Scientist: The target is a Mycoplasma lipoprotein, or possibly one domain of it: MEFLRYGLVLASCAVGGGGGLYYSSRPTTMRTYMINNGKTPLRSGDPSWRYSSVIKNNKDKMTESGMAGILGGNSFDSPTDSQIENLRNYCTKYLRKHPRHVGAPVRSNLETFCTY

The starting nanobody is: EVQLVESGGGLVQPGGSLRLSCAASGRTSSLYAMAWFRQAPGQEREFVAGIYLSDGSTLYADSVRGRFTNSRDNSKNTLYLQMNSLRAEDTAVYYCAASADKYYDFLDWDYDELYWGQGTLVTVSS

Predicted structure:
């Protein structure tokens, strides 16, 4: 359970009622948060072709999102091994963060560049 | 291990210009990104402009886009912020920040990962 779970010592462990379900299902990572919202986040172990596909499909968004600087290079039509590794590490880093520590702009980057 | 020293702040009238400098020293070869943040009295620190050191690509907050320009010198040890068309709402302490994390997203404000300077005051007043 997320930080609220710690601060919600007042909200005890899950119970058999609907309130317990809400409390028990609260995401503690951006990965779980995005899954709960119908997205399919990339996994760190996913094959390179899956990362390559995400890069190619979103090449038009690279500059304004700041992702071009993180991935490196000037073209995303044929992603390099370095670009794929950089995206894999970026997604791994931010998908494990607690949602309350991830503002809307980073959430948008995760939804665009770290889902398939 | 990395020290950041800002300079160039001062008093300027609305519509004026200032150029801030941030000199980096220490283990600067470990840095992947540098940025400017600012904090007005009673406000939270906010992102202003950032640059990725590998390729020089930049990102700007919407409030400064078109008026502020990030740049760095060829030595890659000094970050500049050219501030044009200054407004009263630009009054703040401006902080230089740097990241040793290759994958740092400028839109992520987990400040525990950043090196920080001590700040330089910019006052825009008529």
């Amino acid at each position: 359970m997320e930080f609220l779970r710690y601060g919600l010592v007042l909200a005890s462990c899950a119970v058999g009622g609907g309130g317990g379900l809400y409390y028990s299902s609260r995401p503690t990572t951006m990965r779980t948060y995005m899954i709960n919202n119908g997205k399919t986040p990339l996994r760190s172990g996913d094959p390179s072709w899956r990362y390559s596909s995400v890069i190619k499909n979103n090449k038009d968004k690279m500059t304004e999102s700041g992702m071009a600087g993180i991935l490196g290079g000037n073209s995303f039509d044929s992603p390099t091994d370095s670009q794929i590794e950089n995206l894999r590490n970026y997604c791994t880093k931010y998908l494990r963060k607690h949602p309350r520590h991830v503002g809307a702009p980073v959430r948008s980057n995760l939804e665009t560049f770290c889902t398939y | 291990e990395v020290q950041l020293v800002e300079s160039g702040g001062g008093l300027v009238q609305p519509g004026g210009s200032l150029r801030l400098s941030c000199a980096a020293s220490g283990r600067t070869s470990s840095l992947y990104a540098m940025a400017w943040f600012r904090q007005a009295p009673g406000q939270e620190r906010e992102f202003v402009a950032g640059i990725y050191l590998s390729d020089g690509s930049t990102l700007y907050a919407d409030s400064v886009r078109g008026r502020f320009t990030n740049s760095r010198d060829n030595s890659k040890n000094t970050l500049y912020l050219q501030m044009n068309s200054l407004r009263a709402e630009d009054t703040a302490v401006y902080y230089c920040a740097a990241s040793a994390d290759k994958y740092y997203d400028f839109l992520d404000w987990d400040y525990d990962e950043l090196y920080w300077g001590q700040g330089t005051l910019v006052t825009v007043s008529s």

Where do they meet?

Colleague: The nanobody's CDR2 sits by target Gly69 and Ile70. CDR3 lies along the helix bearing target Asn86, Asn89, Tyr90, Lys93 and Tyr94, reaching Lys97 and the helix around Pro105. Numbering is sequential along each chain, with no antibody scheme. All structures and binding effects here are computed predictions, not measurements.

Scientist: What's S54G/S57Y likely to do to the nanobody's binding?

Colleague: Likely diminish it. Both CDR2 serines only graze target Gly69, and the variant has no reliable pose. Glycine loosens a backbone and tyrosine adds bulk, but this round can't separate their effects.

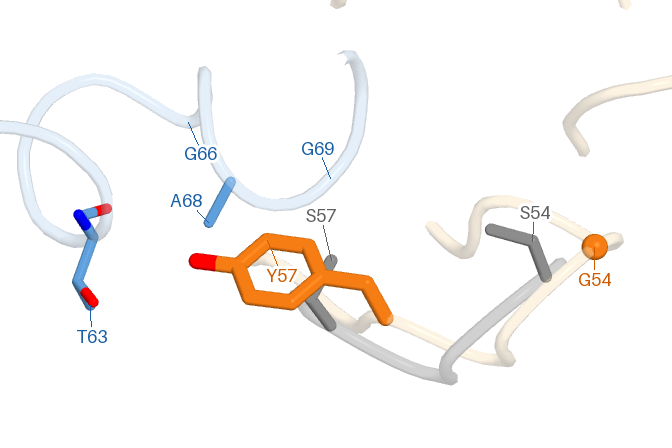
S54G/S57Y near target Thr63, Gly66, Ala68 and Gly69, with old side chains gray, new ones orange and target residues blue. Each close-up shows one of several predicted models, with close polar atoms joined by dashes; the text follows the consensus of the predictions, so the two can differ.

Scientist: S54V/Y103R: keep or toss, binding-wise?

Colleague: Toss; predicted binding worsens, with no convincing pose. Binder Tyr103 in CDR3 rests against target Asn86, Asn89 and Tyr90, and hydrogen-bonds to Asn89. Arginine may replace that flat ring poorly, though the branched valine in CDR2 could also matter.

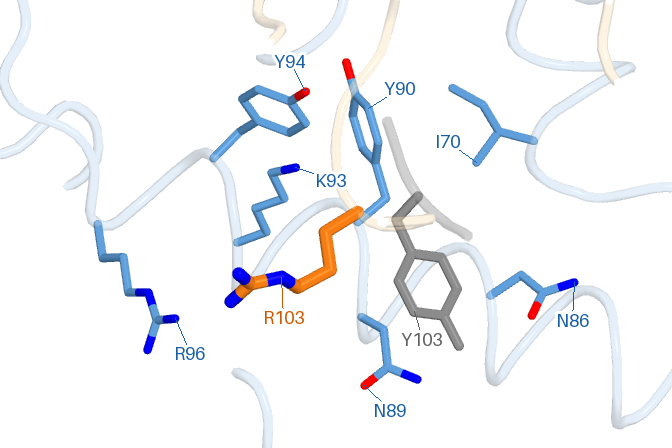
Y103R overlaid on the earlier pose, near target Asn86, Asn89, Tyr90 and Lys93.

Scientist: Any binding penalty from K102Y?

Colleague: Yes, a large predicted penalty. Binder Lys102 in CDR3 hydrogen-bonds to target Asn86, and with tyrosine the placement becomes uncertain. A rigid ring may fit badly where a flexible amine reaches.

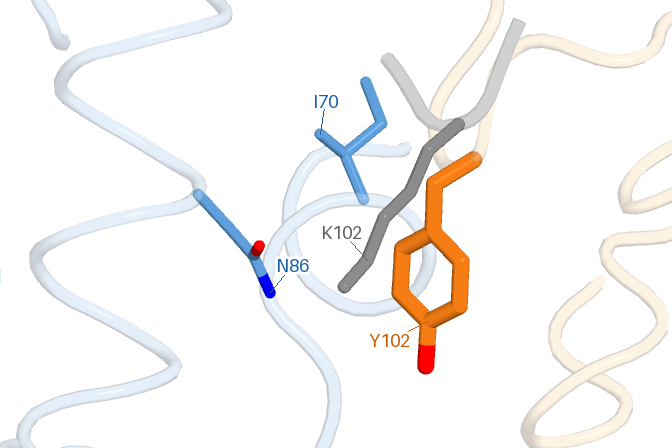
K102Y overlaid on the earlier pose, near target Ile70 and Asn86.

Scientist: What should Y52Q do to binding?

Colleague: Likely diminish it sharply. Binder Tyr52 in CDR2 covers target Gly69 and Ile70, while the glutamine variant finds no dependable pose. That small nonpolar patch probably suits a broad ring better than an amide.

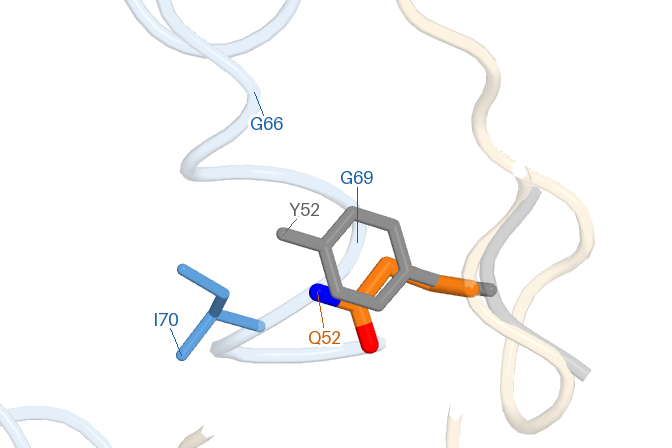
Y52Q overlaid on the earlier pose, near target Gly66, Gly69 and Ile70.

Scientist: Keep or toss D105F?

Colleague: Toss; modelled binding is far worse, without a trustworthy pose. Binder Asp105 in CDR3 hydrogen-bonds to target Tyr90 and Asn109, nestles against Tyr90, Tyr94 and Val106, and makes a backbone hydrogen bond with Tyr94. Phenylalanine can't make the side-chain bonds, though that may be only part of the explanation.

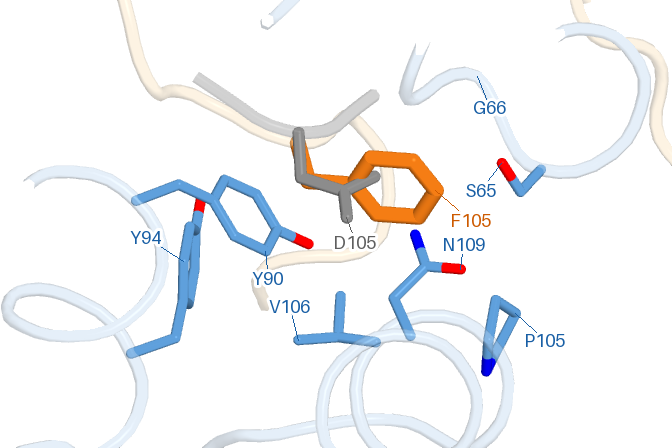
D105F among target Tyr90, Tyr94, Val106 and Asn109.

Scientist: Does D55N carry a binding penalty?

Colleague: None; it's a large predicted bonus. Binder Asp55 in CDR2 just brushes target Ala68 and Gly69, whereas asparagine hydrogen-bonds to the Gly69 backbone. The neutral amide can donate a hydrogen bond, which aspartate normally can't, and that plausibly explains the gain. D55N enters the working design.

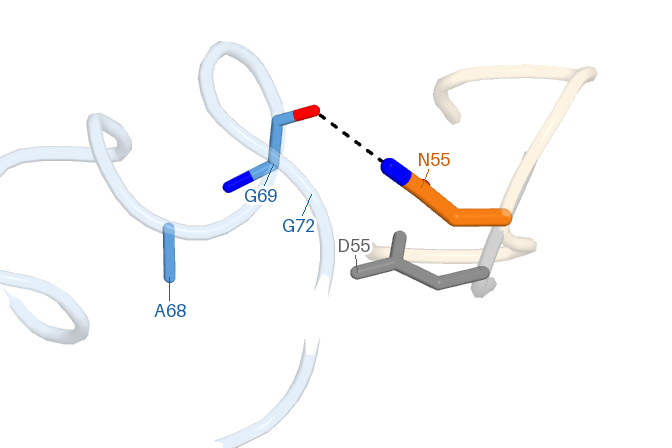
D55N beside target Ala68, Gly69 and Gly72.

Scientist: What's the likely effect of L59W/D101F?

Colleague: Much weaker predicted binding, and no settled pose. Binder Leu59 in CDR2 touches target Gly66, and binder Asp101 in CDR3 forms a salt bridge with target Lys93. Crowding from tryptophan, loss of the charge pair, or both could be responsible.

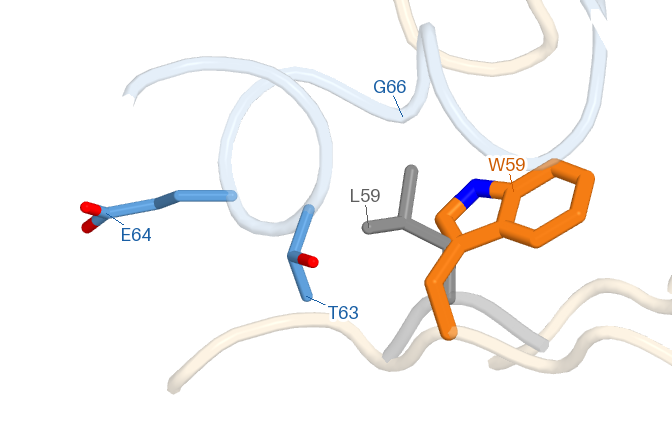
L59W overlaid on the earlier pose, near target Thr63, Glu64 and Gly66.

Scientist: S57Y/W109K: keep or toss?

Colleague: Keep; predicted binding improves, and both join the working design. Where binder Ser57 hardly reaches target Gly69, tyrosine lies across Ala68 and Gly69 and hydrogen-bonds to the Thr63 backbone. In CDR3, binder Trp109 leans on target Gly103, but lysine has no lasting contact. The tyrosine looks like the contributor, though neither mutation is isolated, and S57Y also appears in the unfavorable pair with S54G.

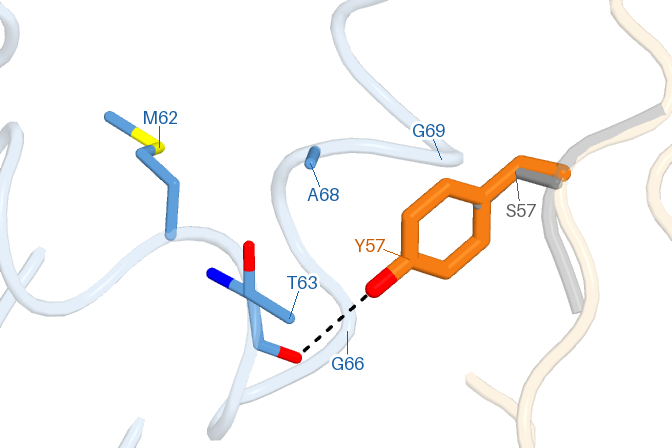
S57Y beside target Thr63, Gly66, Ala68 and Gly69.

Scientist: Any penalty from Y103K/L107I?

Colleague: Yes, a heavy one in the predictions, with the pose unresolved. Lysine removes the binder's ring from target Asn86, Asn89 and Tyr90, and puts positive charge near target Lys93. Isoleucine reshapes binder Leu107, the CDR3 residue against target Pro105. Either could be costly.

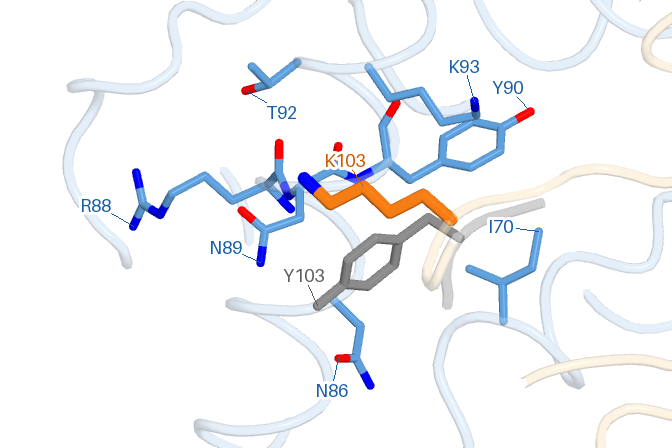
Y103K overlaid on the earlier pose, near target Asn86, Asn89, Tyr90 and Lys93.

Scientist: What's Y104I likely to do?

Colleague: Likely diminish binding. Binder Tyr104 only skims target Ile70, Lys93 and Tyr94, and isoleucine still skims Ile70 and Tyr94. Such light contacts don't explain the loss; perhaps the ring supports CDR3's shape.

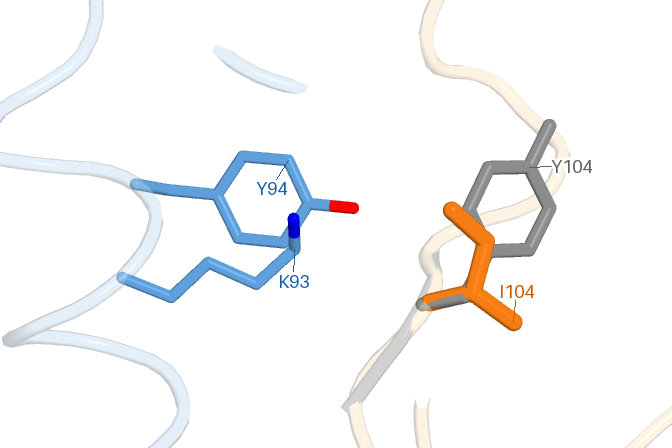
Y104I beside target Lys93 and Tyr94.

Scientist: D108R: keep or toss, binding-wise?

Colleague: Toss; computed binding falls steeply. Binder Asp108 in CDR3 presses on and hydrogen-bonds to target Tyr94, and pairs with Lys97. Arginine instead brings positive charge close to target Lys93 and Lys97, and binder Asp110 loses its own bridge to Lys97. Repulsion probably outweighs the new backbone hydrogen bonds, from binder Tyr103 to target Tyr94 and binder Lys109 to target Val102.

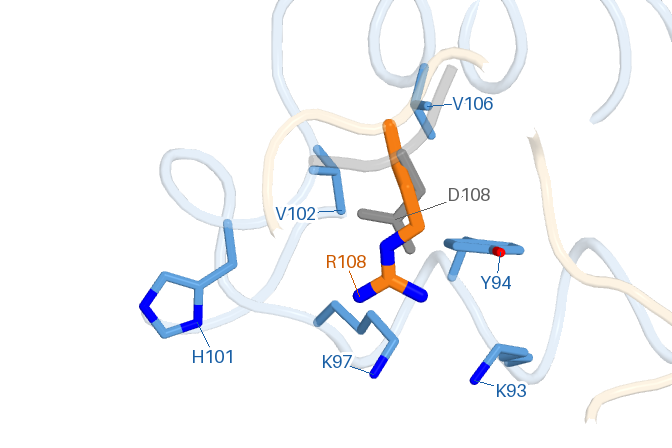
D108R near target Lys93, Tyr94 and Lys97.

Scientist: Is there a binding penalty from Y57F/Y103R?

Colleague: Yes, a large one is predicted, and no clear pose emerges. Phenylalanine lacks the hydroxyl binder Tyr57 offers the target Thr63 backbone, and arginine again replaces the ring by target Tyr90. All three variants with a positive residue at binder position 103 fare poorly, which is suggestive, but each carries a second mutation.

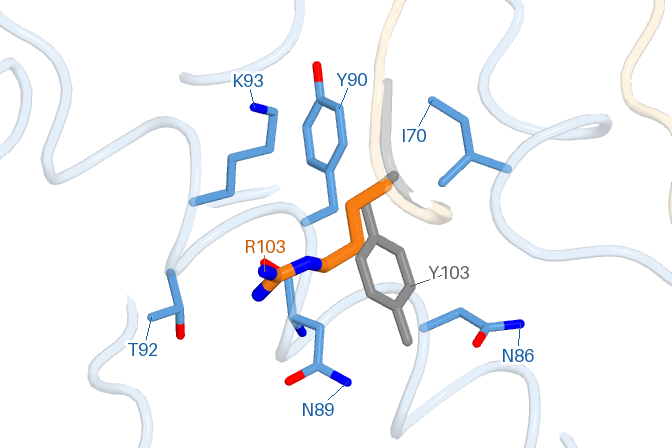
Y103R overlaid on the earlier pose, near target Asn86, Asn89, Tyr90 and Lys93.

Scientist: What's E113D likely to do to binding?

Colleague: Likely nothing much, so the working design stands. Binder Glu113 in CDR3 bridges target Lys93 and Lys97, while the shorter aspartate holds no stable contact. Those bridges seem dispensable, perhaps because other binder acids already engage both lysines.

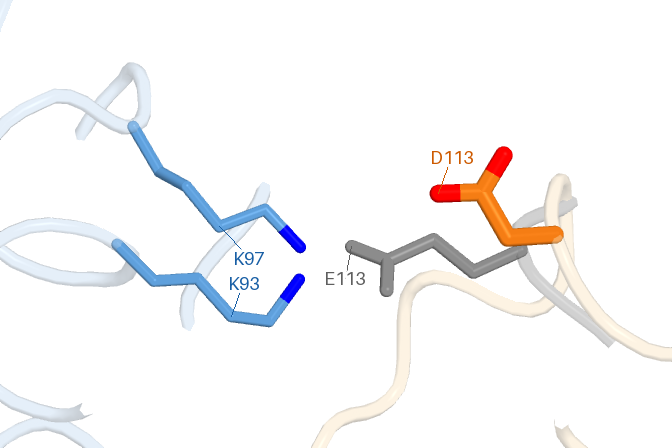
E113D near target Lys93 and Lys97.

Scientist: Keep or toss L107G?

Colleague: Keep; predicted binding improves greatly, so it enters the working design. The binder gives up leucine's contact with target Pro105, and glycine makes a backbone-to-backbone hydrogen bond with target Gly103. Binder Lys109 gains a similar bond with target His101, and binder Tyr57 settles against target Thr63 and Gly66. Glycine's small size and flexibility probably let CDR3 lie closer to the target's loop.

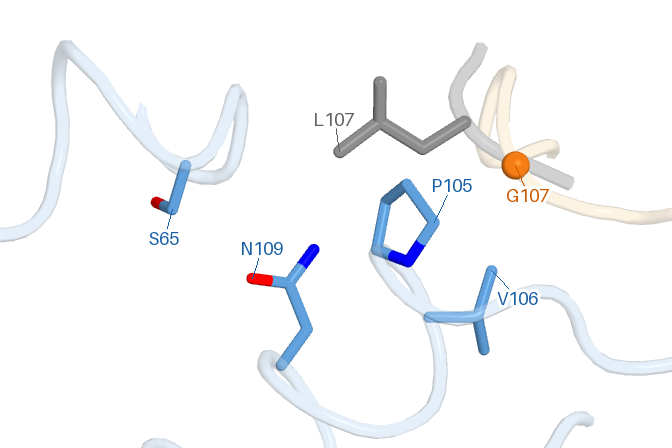
L107G near target Pro105, Val106 and Asn109.

Scientist: Any binding penalty from Y103W?

Colleague: None predicted, and no bonus either, so tyrosine stays. Tryptophan covers the same target residues, Asn86, Asn89 and Tyr90, with its hydrogen bond going to Asn86 instead of Asn89. Either aromatic ring with a polar group appears to serve.

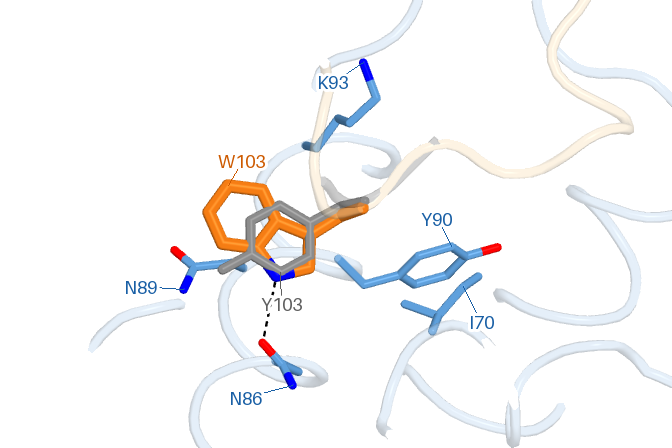
Y103W against target Asn86, Asn89 and Tyr90.

Scientist: What would D105R/D108H do to binding?

Colleague: Likely diminish it severely, and the pose shifts. Binder Arg105 keeps much of the packing and adds target Ile70, but trades the hydrogen bonds to target Tyr90 and Asn109 for one to the Ser65 backbone. Binder His108 contacts target Tyr94, Lys97 and His101 and bonds to the His101 backbone, but loses the salt bridge and the Tyr94 hydrogen bond. Removing two acids beside a positive surface is a plausible cause, though their shares are unknown.

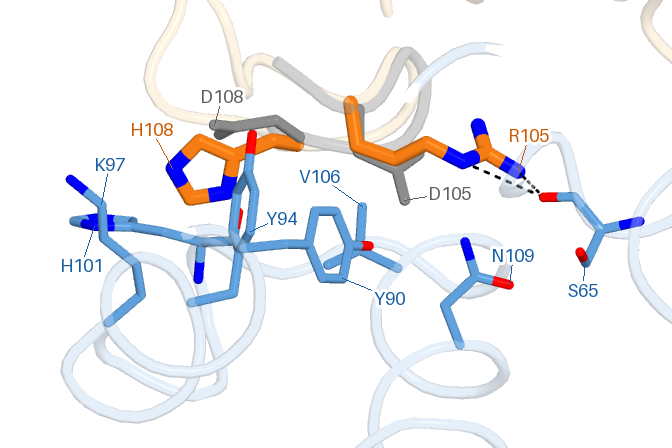
D105R/D108H among target Ser65, Tyr90, Tyr94, Lys97 and His101.

Scientist: D105W: keep or toss?

Colleague: Either; predicted binding is about the same, and aspartate stays. Tryptophan forfeits the hydrogen bonds to target Tyr90 and Asn109 but extends the packing to Gly66 and Ile70. CDR2 adjusts: binder Asn55 loses its bond to target Gly69, binder Tyr57 switches from target Thr63 to Glu64 and Ser65, and binder Leu59 meets target Pro105. Extra packing may offset the lost bonds. Phenylalanine's poor showing comes in an earlier design, so the rings aren't directly comparable.

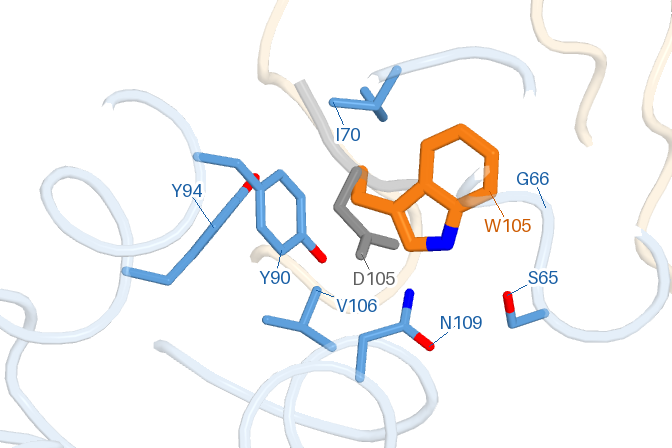
D105W among target Gly66, Ile70, Tyr90, Tyr94 and Val106.

Scientist: Any penalty from D105E?

Colleague: Yes, a predicted penalty. Glutamate retains aspartate's hydrogen bonds and adds packing on target Ile70 and Asn109. Binder Tyr103 even gains a bond to target Asn86, and binder Asp108 rests against target Lys97. The contacts don't account for the loss, though the longer side chain might be strained.

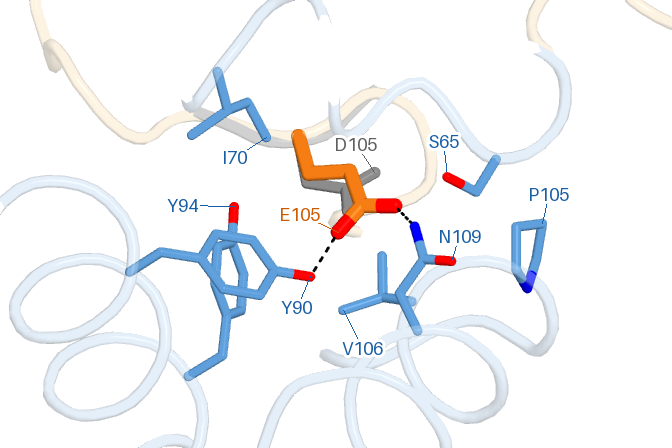
D105E among target Ile70, Tyr90, Tyr94 and Asn109.

Scientist: Which design comes out best overall?

Colleague: The one carrying D55N/S57Y/L107G/W109K, with a confidently modelled interface and far better predicted binding than the start: EVQLVESGGGLVQPGGSLRLSCAASGRTSSLYAMAWFRQAPGQEREFVAGIYLSNGYTLYADSVRGRFTNSRDNSKNTLYLQMNSLRAEDTAVYYCAASADKYYDFGDKDYDELYWGQGTLVTVSS

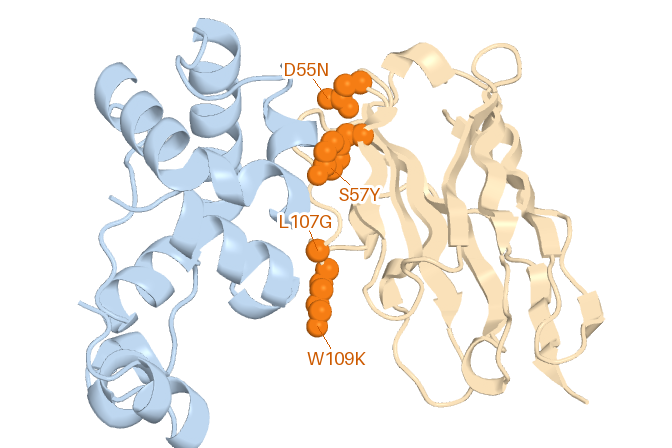
The final complex, with the target pale blue, the binder pale orange and the mutated side chains as orange spheres.

Scientist: So what does this target want from a binder?

Colleague: In CDR2, the predictions favor Tyr52 over target Gly69 and Ile70, a neutral Asn55 bonding to the Gly69 backbone, and probably Tyr57 reaching target Thr63.

In CDR3, they favor tyrosine or tryptophan at 103 against target Asn89 and Tyr90. Aspartate suits 105, by target Tyr90 and Asn109, with tryptophan a comparable alternative. Glycine at 107 goes with backbone pairing to target Gly103 and His101. Binder acids at 101, 108 and 110 meet target Lys93 and Lys97, with the clearest evidence for Asp108, while the bridges from binder Glu113 seem optional.

The predictions argue against positive charge at binder 108, and less certainly at 103, and against glutamate or phenylalanine at 105. They also disfavor glutamine at 52, isoleucine at 104 and tyrosine at 102, although Lys102 makes no steady target contact in the final design.